Scientist: The target is a cadherin domain-containing protein from Anaeromicrobium sediminis.

Its sequence: MGLVFQTANITNGQGFHIFTFDADIISSQVFIKGFNVQYPSGDHHVAKIEVDTTQIVMDPRRIKVQVIVTMTDNSGNHQDNSSSFVEVVVVAVLQDQNNYLMVTEY

The starting nanobody, numbered sequentially along the chain: QVQLQESGGGLVQAGGSLRLSCAGSGRSLSRFDMAWFRQAPGKEREFVSSILWKDGSLVYRDSVKGRFTIARDNAANAVYLQMNSLKPEDTAVYYCAAIDRESPYDYWGQGTQVTVSS

The predicted pose of the binder on its target:
């Protein structure tokens, strides 16, 4: 079994990233490494910040990660979607790529 | 924008067969990776099979390979899962999904129950 990780910066405008791994995924977890949230300009009184991710294991080797990055002020203005982002890390345990050799060691 | 309706679930004896259907409406399914997932009570939802948009490649979880077959019918705007040699461990709610590689939006059906008795 191999432990690997991949990272991506996912802007709110793009909203997702698909991670592809070289072997079948035994287990995985997505973590928020960091984020940036900002308004386009001006002074704002922040009322709400929400930073979150969701994930789908699309097939044995691919994970689609979707992000939510929102910041709303008291007037209902929202963050700048092109510059607001979440940096995510996917940590995965991969199946051994030498499966044939594992079988033949009987 | 895409609505998915599964059908074909039910109760079947071990060793039997079922054919699940997933009908799409609203938009063509031809541009999505179409996939089947399943969820047994108290377990996490797991991947079963997919047919990829780009080249039509078929992907199966190891435990169903050789027993299940996924197919796409673009003219009917539908995806099917033929399930043969069913086992009690195949008992689950089966979900159809349309996964978009070019947007954050994916579409899910409401699920159809498959129960395999011994």
């Amino acid at each position: 079994m191999g432990l690997v990780f991949q990272t991506a910066n996912i802007t709110n405008g793009q909203g997702f990233h698909i991670f592809t791994f070289d072997a079948d995924i035994i287990s995985s977890q997505v973590f928020i490494k960091g984020f940036n949230v900002q308004y386009p300009s001006g002074d704002h009184h922040v009322a709400k910040i929400e930073v979150d991710t969701t994930q789908i294991v699309m097939d044995p080797r691919r994970i689609k990660v979707q992000v939510i990055v929102t910041m709303t002020d008291n007037s209902g203005n929202h963050q700048d979607n092109s510059s607001s982002f979440v940096e995510v890390v996917v940590v995965a345990v991969l199946q051994d790529q030498n499966n044939y050799l594992m079988v033949t060691e009987y | 924008q895409v609505q998915l309706q599964e059908s074909g679930g039910g109760l079947v004896q071990a060793g039997g067969s079922l054919r699940l259907s997933c009908a799409g409406s609203g938009r063509s399914l031809s541009r999505f990776d179409m996939a089947w997932f399943r969820q047994a009570p108290g377990k996490e939802r797991e991947f079963v099979s997919s047919i990829l948009w780009k080249d039509g490649s078929l992907v199966y979880r190891d435990s169903v390979k050789g027993r299940f077959t996924i197919a796409r019918d673009n003219a009917a705007n539908a995806v099917y899962l033929q399930m043969n040699s069913l086992k009690p461990e195949d008992t689950a709610v089966y979900y159809c999904a349309a996964i978009d590689r070019e947007s954050p939006y994916d579409y899910w059906g409401q699920g159809t129950q498959v129960t395999v008795s011994s």

Every structure and outcome here is a computed prediction, and none is a measurement of binding.

In the binder's CDR3 loop, Pro104 rests against target Gly15 and Phe16 and makes a backbone hydrogen bond to target Gln66. Does P104R leave binding unchanged?

Colleague: No, predicted binding goes down, and the starting design stays. The variant cannot be placed reliably on the target, so its contacts are unknown. A long, flexible arginine may be a poor replacement for a compact ring that restrains the loop.

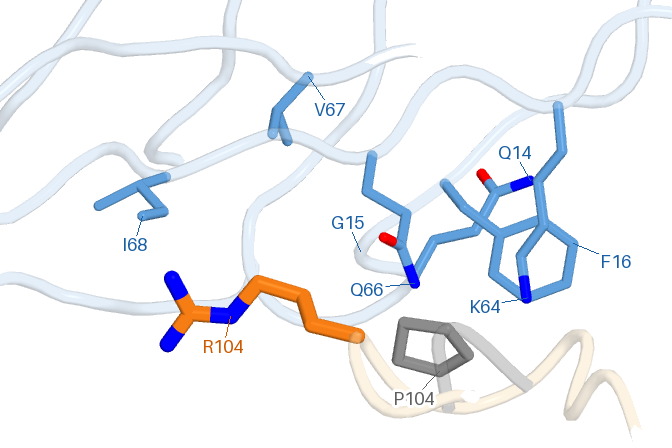
P104R near target Gly15, Phe16 and Gln66, with the old side chain gray, the new one orange and target residues blue. Here and below, any dashes link polar atoms that lie close in one sampled model; only those that persist from model to model count as bonds in the text.

Scientist: Binder Leu52, in CDR2, grazes target Asp59 and Arg62. If you tried L52R together with P104N, at the proline beside target Gly15 and Phe16, what would you anticipate for binding?

Colleague: A predicted decline, so neither is kept. Again there is no dependable binding arrangement to inspect, and either substitution or both could be responsible.

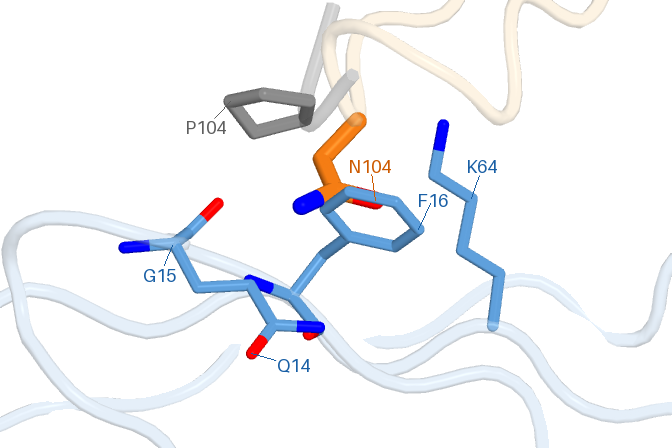
P104N, with the variant overlaid on the earlier design's pose, near target Gly15 and Phe16.

Scientist: Good or bad for binding: L52N alone, replacing that leucine next to target Asp59 and Arg62?

Colleague: Good, according to the prediction, and this becomes the best design so far. Binder Asn52 makes no consistent target contact, so no new bond explains the gain. Perhaps it helps to remove a greasy side chain from beside charged groups that prefer water.

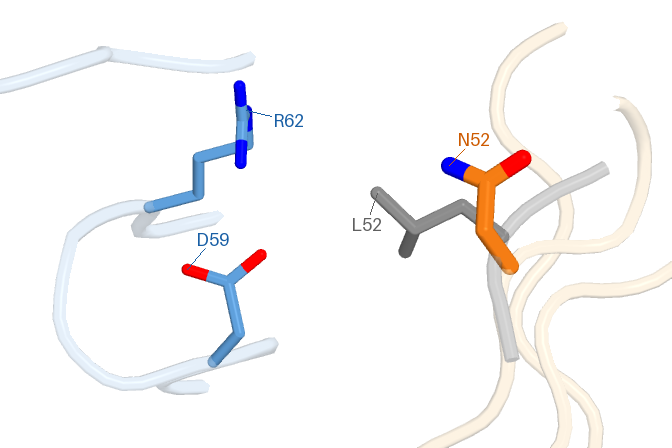
L52N beside target Asp59 and Arg62.

Scientist: With Asn52 in place, binder Pro104 still meets target Gly15, Phe16 and Gln66. After P104R in this background, does the binder bind more or less avidly?

Colleague: Much less avidly, the prediction suggests, so proline stays. The variant has no reliable placement, and the benefit at position 52 evidently does not make arginine acceptable here.

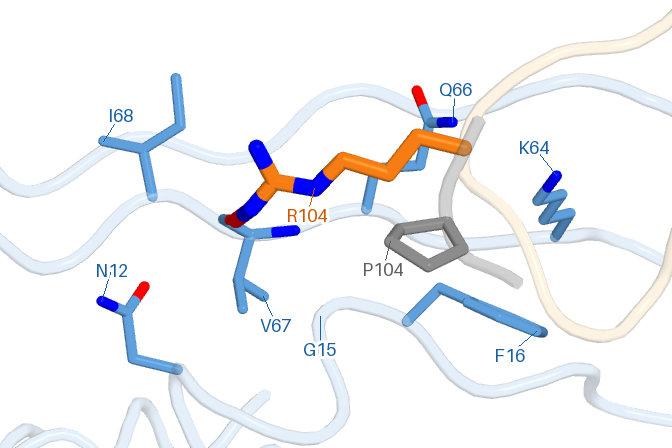
P104R with target Gly15, Phe16, Lys64 and Gln66.

Scientist: Binder Arg101, in CDR3, lies against target Ile18 and Met58, close to the like charge of target Arg62. How does the R101S variant bind compared with the best design so far?

Colleague: It is predicted to bind about as well, and is not kept. Ser101 only brushes target Phe16 and Ile18, while binder Asp33 gains a salt bridge to target Arg62. Better electrostatics may roughly cancel the lost packing.

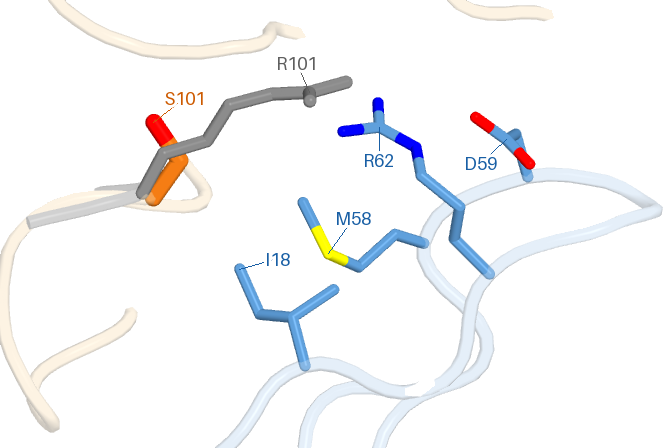
R101S among target Ile18, Met58, Asp59 and Arg62.

Scientist: Does P104W, replacing the proline on target Gly15 and Phe16 with a large aromatic residue, leave binding unchanged?

Colleague: No, predicted binding drops sharply, and the variant is set aside without a trustworthy picture of its complex. Tryptophan offers plenty of nonpolar surface, so I infer that proline's shape or backbone constraint matters more than hydrophobicity alone.

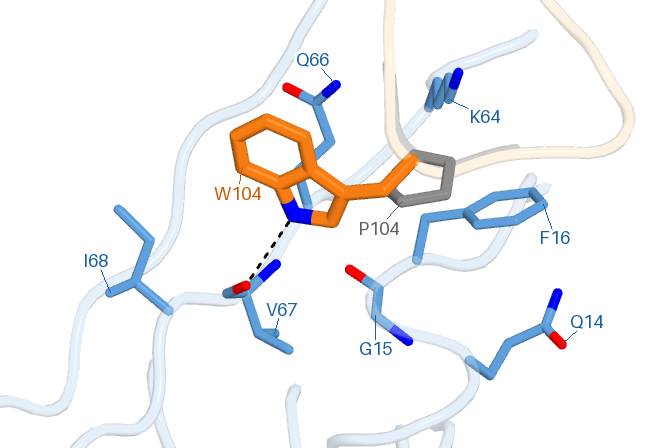
P104W near target Gly15, Phe16 and Gln66.

Scientist: Next door, binder Tyr105 makes only glancing contact with target Lys64. What would you anticipate from Y105I?

Colleague: Essentially no change in predicted binding, so tyrosine stays. Ile105 has the same marginal contact with that lysine, which suggests the aromatic ring contributes little to the interface.

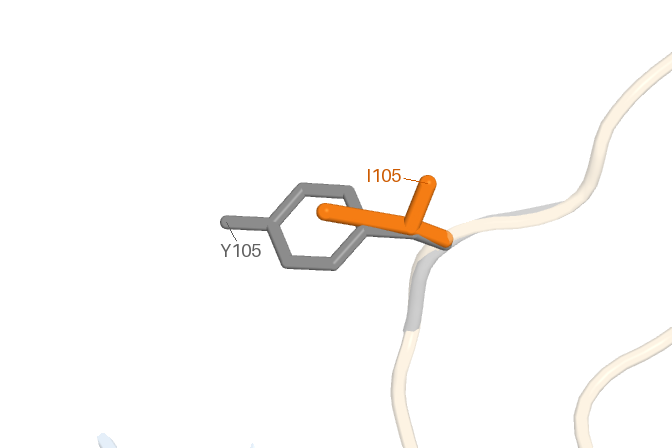
Y105I, with no target residue close enough to be drawn.

Scientist: Good or bad for binding: R101G, removing the side chain that lies on target Ile18 and Met58 near Arg62?

Colleague: Bad, as computed, and it is dropped. Gly101 just skims target Phe16 and Ile18. Binder Asp33 gains its salt bridge to target Arg62, and binder Ile99 picks up contact with target Ile56 as binder Asp106 loses it. Since serine is tolerated with similarly sparse contacts, glycine's extra backbone freedom may be the cost.

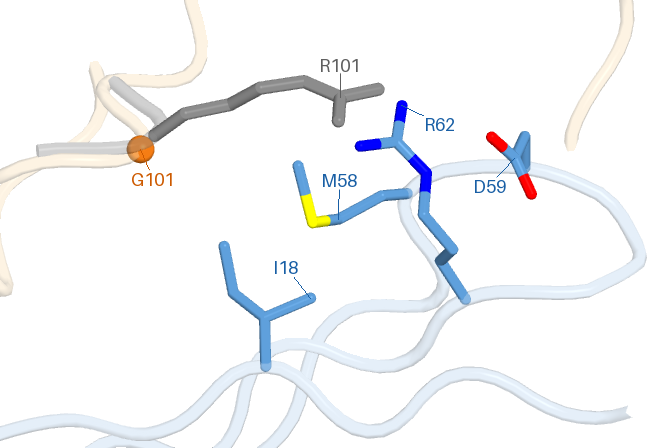
R101G beside target Ile18, Met58 and Arg62.

Scientist: In CDR3, binder Ser103 makes a backbone hydrogen bond to target Lys64. Binder Asp106 sits against target Ile56 and Lys64, forms a salt bridge with that lysine and hydrogen-bonds to target Gln66. After S103F with D106E, is binding more or less avid?

Colleague: Far less avid, it seems from the prediction, and neither is carried forward. No dependable complex emerges. Phenylalanine might crowd the loop, or the longer glutamate might misplace its charge, but this variant cannot separate those possibilities.

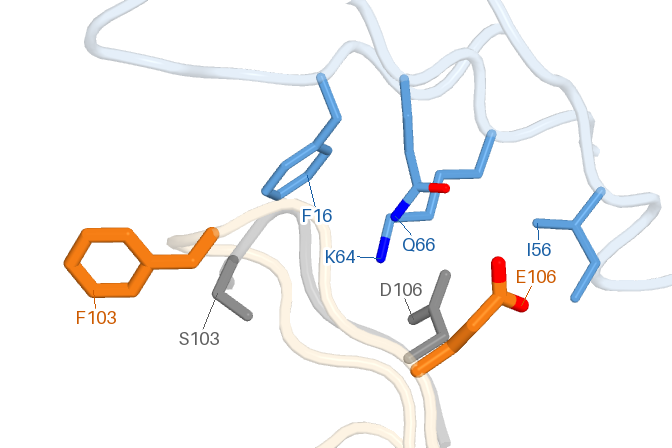
S103F and D106E with target Phe16, Ile56, Lys64 and Gln66.

Scientist: Take D106Q alone, at the aspartate that meets target Ile56, Lys64 and Gln66. Describe its binding compared with the best design so far.

Colleague: It is expected to bind more weakly, so aspartate stays. Gln106 still touches target Ile56 and hydrogen-bonds to target Lys64 and Gln66. Binder Pro104 also gains packing against target Gln66, and binder Tyr105 a backbone hydrogen bond to target Lys64. The salt bridge is gone, though, and these neutral contacts apparently do not make up for it.

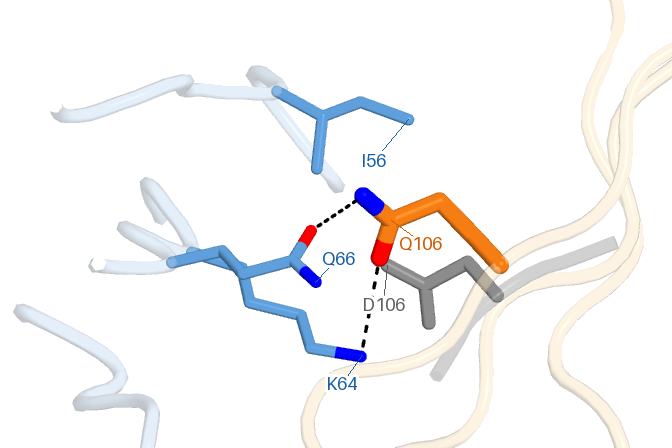
D106Q beside target Ile56, Lys64 and Gln66.

Scientist: Back at binder Arg101, against target Ile18 and Met58 and near target Arg62, does the charge reversal R101E leave binding unchanged?

Colleague: No, predicted binding goes up, and R101E joins L52N in the best design so far. Glu101 keeps contact with target Ile18 and forms a salt bridge to target Arg62, as does binder Asp33. The Asp33 bridge also appears with serine and glycine, so the likely advantage is glutamate's own: it turns repulsion into attraction while remaining long enough to pack.

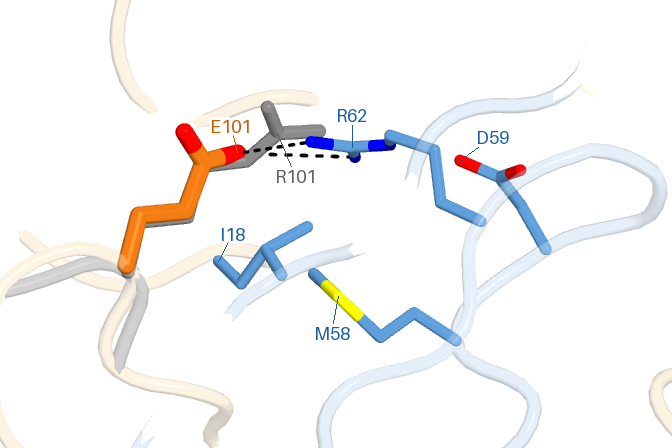
R101E among target Ile18, Met58, Asp59 and Arg62.

Scientist: Binder Lys54, in CDR2, has no consistent contact with the target. If you tried K54S, what would you expect?

Colleague: Essentially no change in computed binding, and lysine is retained. Ser54 does not engage the target either, so this position probably lies outside the working interface.

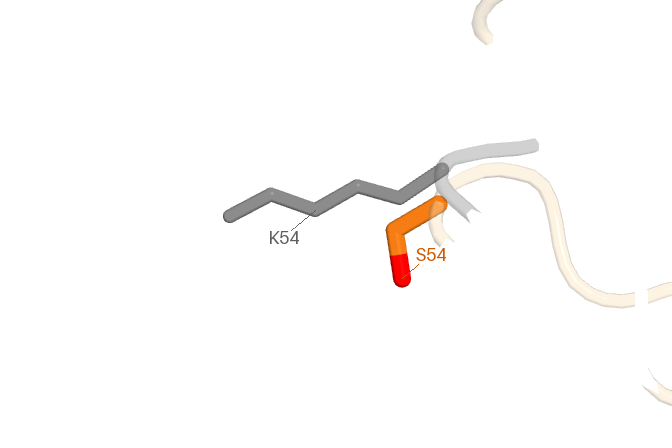
K54S, with no target residue near enough to be shown.

Scientist: Also in CDR2, binder Ser57 has no lasting target contact, while binder Val59 leans on target Pro60. Good or bad for binding: S57R with V59G?

Colleague: Good, by prediction, and both enter the best design so far. Arg57 finds no steady partner on the target, and Gly59 only grazes target Pro60. The gains are elsewhere: binder framework residues Phe37 and Phe47 now meet target Val57, and binder Ser50 meets target Asp59. Removing the valine's bulk may let this face settle closer, but neither substitution can be credited alone.

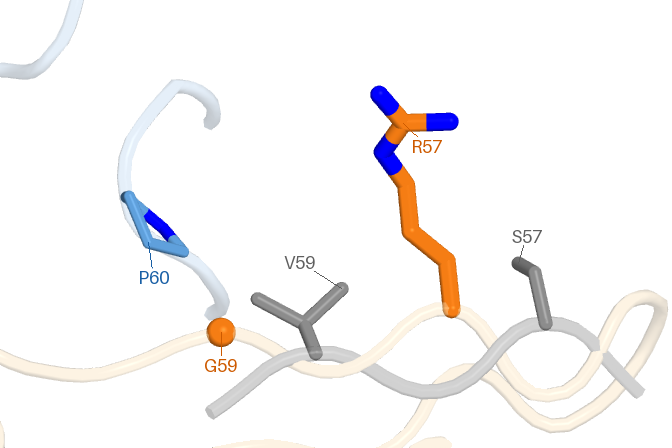
S57R and V59G with target Pro60.

Scientist: Binder Glu101 now lies against target Ile18 and Met58 and pairs with target Arg62. After the reversion E101R, does the binder hold on more or less avidly?

Colleague: Less avidly, as modelled, so glutamate stays. Arg101 keeps both packing contacts and even forms a salt bridge with target Asp59. However, it puts positive charge back beside target Arg62, which also loses its bridge to binder Asp33. Complementing that target arginine seems to matter more than pairing with the nearby aspartate.

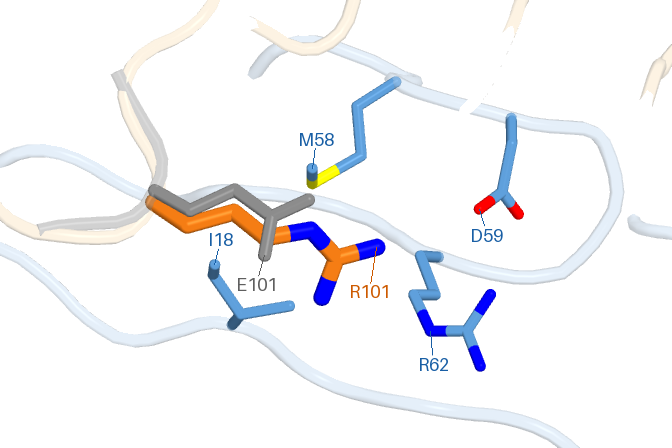
E101R with target Ile18, Met58, Asp59 and Arg62.

Scientist: Binder Asn52 now lightly brushes target Arg62. How does the N52L variant bind compared with the best design so far?

Colleague: It is predicted to bind far more weakly, so asparagine stays. Leu52 presses against target Asp59 and Arg62, which shows that more contact need not help. It probably shields those charges from water without offering any polar interaction in return.

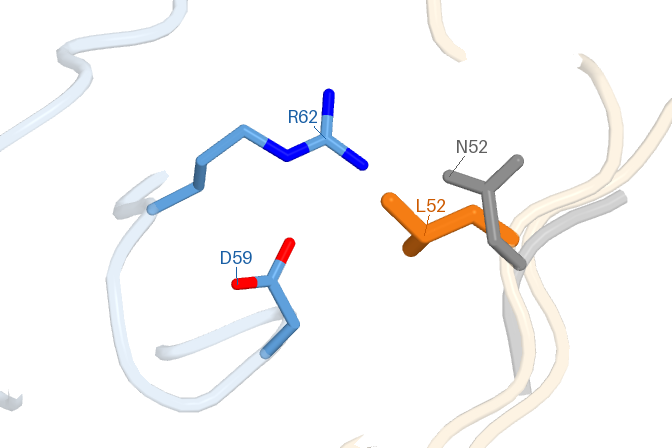
N52L beside target Asp59 and Arg62.

Scientist: Binder Pro104 still rests on target Gly15 and Phe16. Does P104D leave binding unchanged?

Colleague: No, computed binding goes down, and proline is retained. Asp104 keeps both contacts and adds a backbone hydrogen bond to target Gln66, but binder Ile99 loses its packing against target Ile56. Together with the other replacements here, this suggests that proline holds CDR3 in a shape that benefits its neighbours.

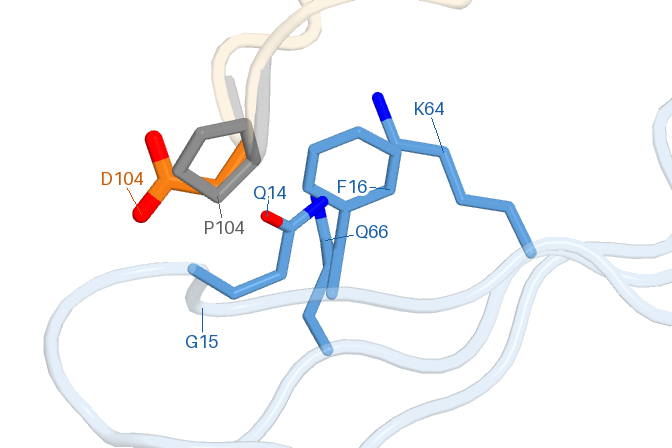
P104D near target Gly15, Phe16 and Gln66.

Scientist: What would you anticipate from Y105R, at the binder tyrosine that just reaches target Lys64?

Colleague: Essentially no predicted change, and it is not adopted. Arg105 also only grazes that lysine. Even a like charge brings no clear penalty, so the side chain probably stays largely clear of the target.

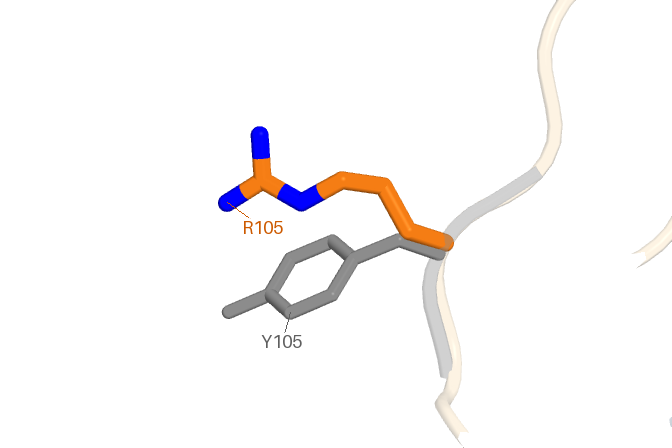
Y105R, with no target residue within drawing distance.

Scientist: Binder Ile99, in CDR3, nestles against target Ile56 and Met58, while binder Asp106 bonds with target Lys64 and Gln66. Good or bad for binding: I99T with D106T?

Colleague: Very bad, in the prediction, and both are discarded. The binder can no longer be positioned with confidence. The pair removes both nonpolar surface and a negative charge, and either loss could be to blame.

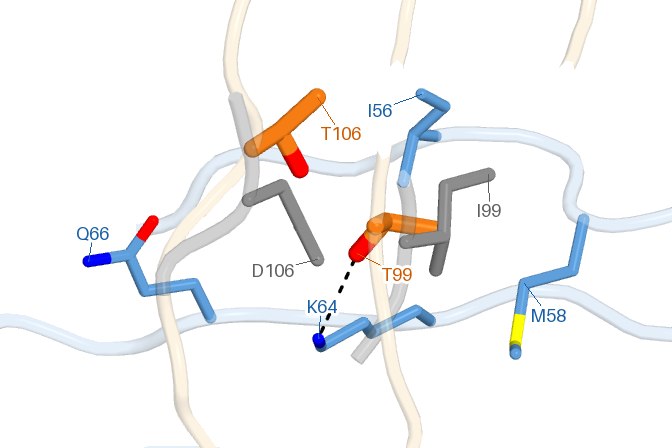
I99T and D106T with target Ile56, Met58, Lys64 and Gln66.

Scientist: After I99Y alone, replacing the isoleucine on target Ile56 and Met58, is binding more or less avid?

Colleague: Much less avid, the prediction indicates, so isoleucine stays. With no reliable complex, the reason is only an inference: tyrosine's large ring and polar hydroxyl may not fit a patch that suits a branched aliphatic side chain.

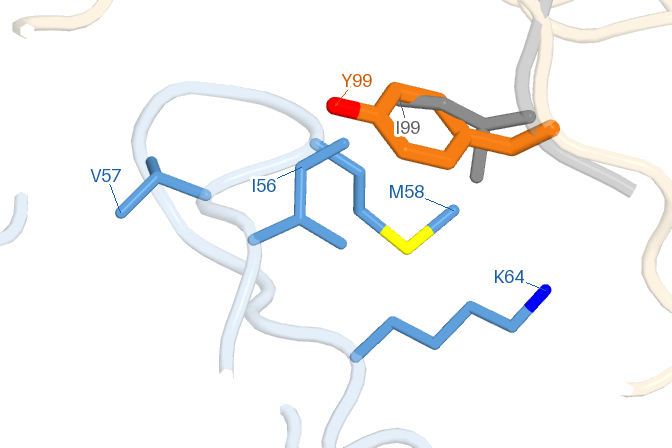
I99Y, with the variant overlaid on the earlier design's pose, near target Ile56, Val57 and Met58.

Scientist: Which design is best overall?

Colleague: The one carrying L52N, S57R, V59G and R101E. It is predicted to bind far better than the starting nanobody, with a confidently modelled interface.

Its sequence: QVQLQESGGGLVQAGGSLRLSCAGSGRSLSRFDMAWFRQAPGKEREFVSSINWKDGRLGYRDSVKGRFTIARDNAANAVYLQMNSLKPEDTAVYYCAAIDEESPYDYWGQGTQVTVSS

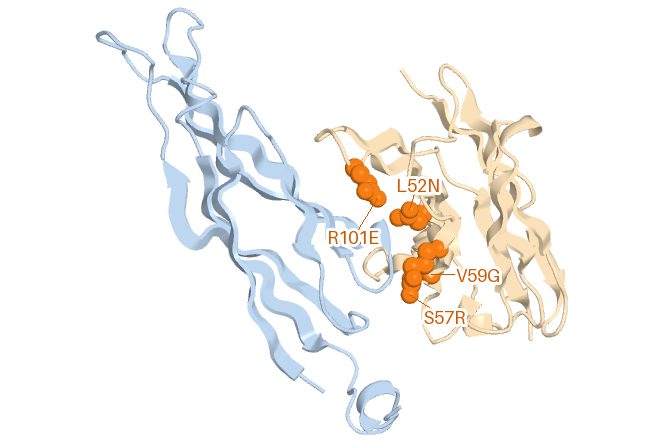
The whole final complex, with the target pale blue, the binder pale orange and the side chains that differ from the start as orange spheres.

Scientist: So what does this target want from a binder?

Colleague: The predictions favor acidic side chains facing the positive charges on its strands. Binder Asp33 and Glu101 pair with target Arg62, while binder Asp106 pairs with target Lys64 and hydrogen-bonds to target Gln66. Binder Asp100 and Ser103 add backbone hydrogen bonds to that same lysine.

They also favor compact nonpolar residues in CDR3, with binder Ile99 on target Ile56 and Met58, and binder Pro104 on target Gly15 and Phe16. The binder's framework aromatics Phe37, Phe47 and Trp108 cover the target stretch from Ile56 to Pro60, and binder Lys65 pairs with target Asp24, though no variant tests those positions. In CDR2, the preference is for polar Asn52, along with Arg57 and Gly59 as a pair. Binder positions 54 and 105 tolerate the substitutions tried.

For predicted binding, the things to avoid in the binder are leucine at 52, tyrosine at 99, arginine or glycine at 101, replacing the proline at 104 and giving up the negative charge at 106.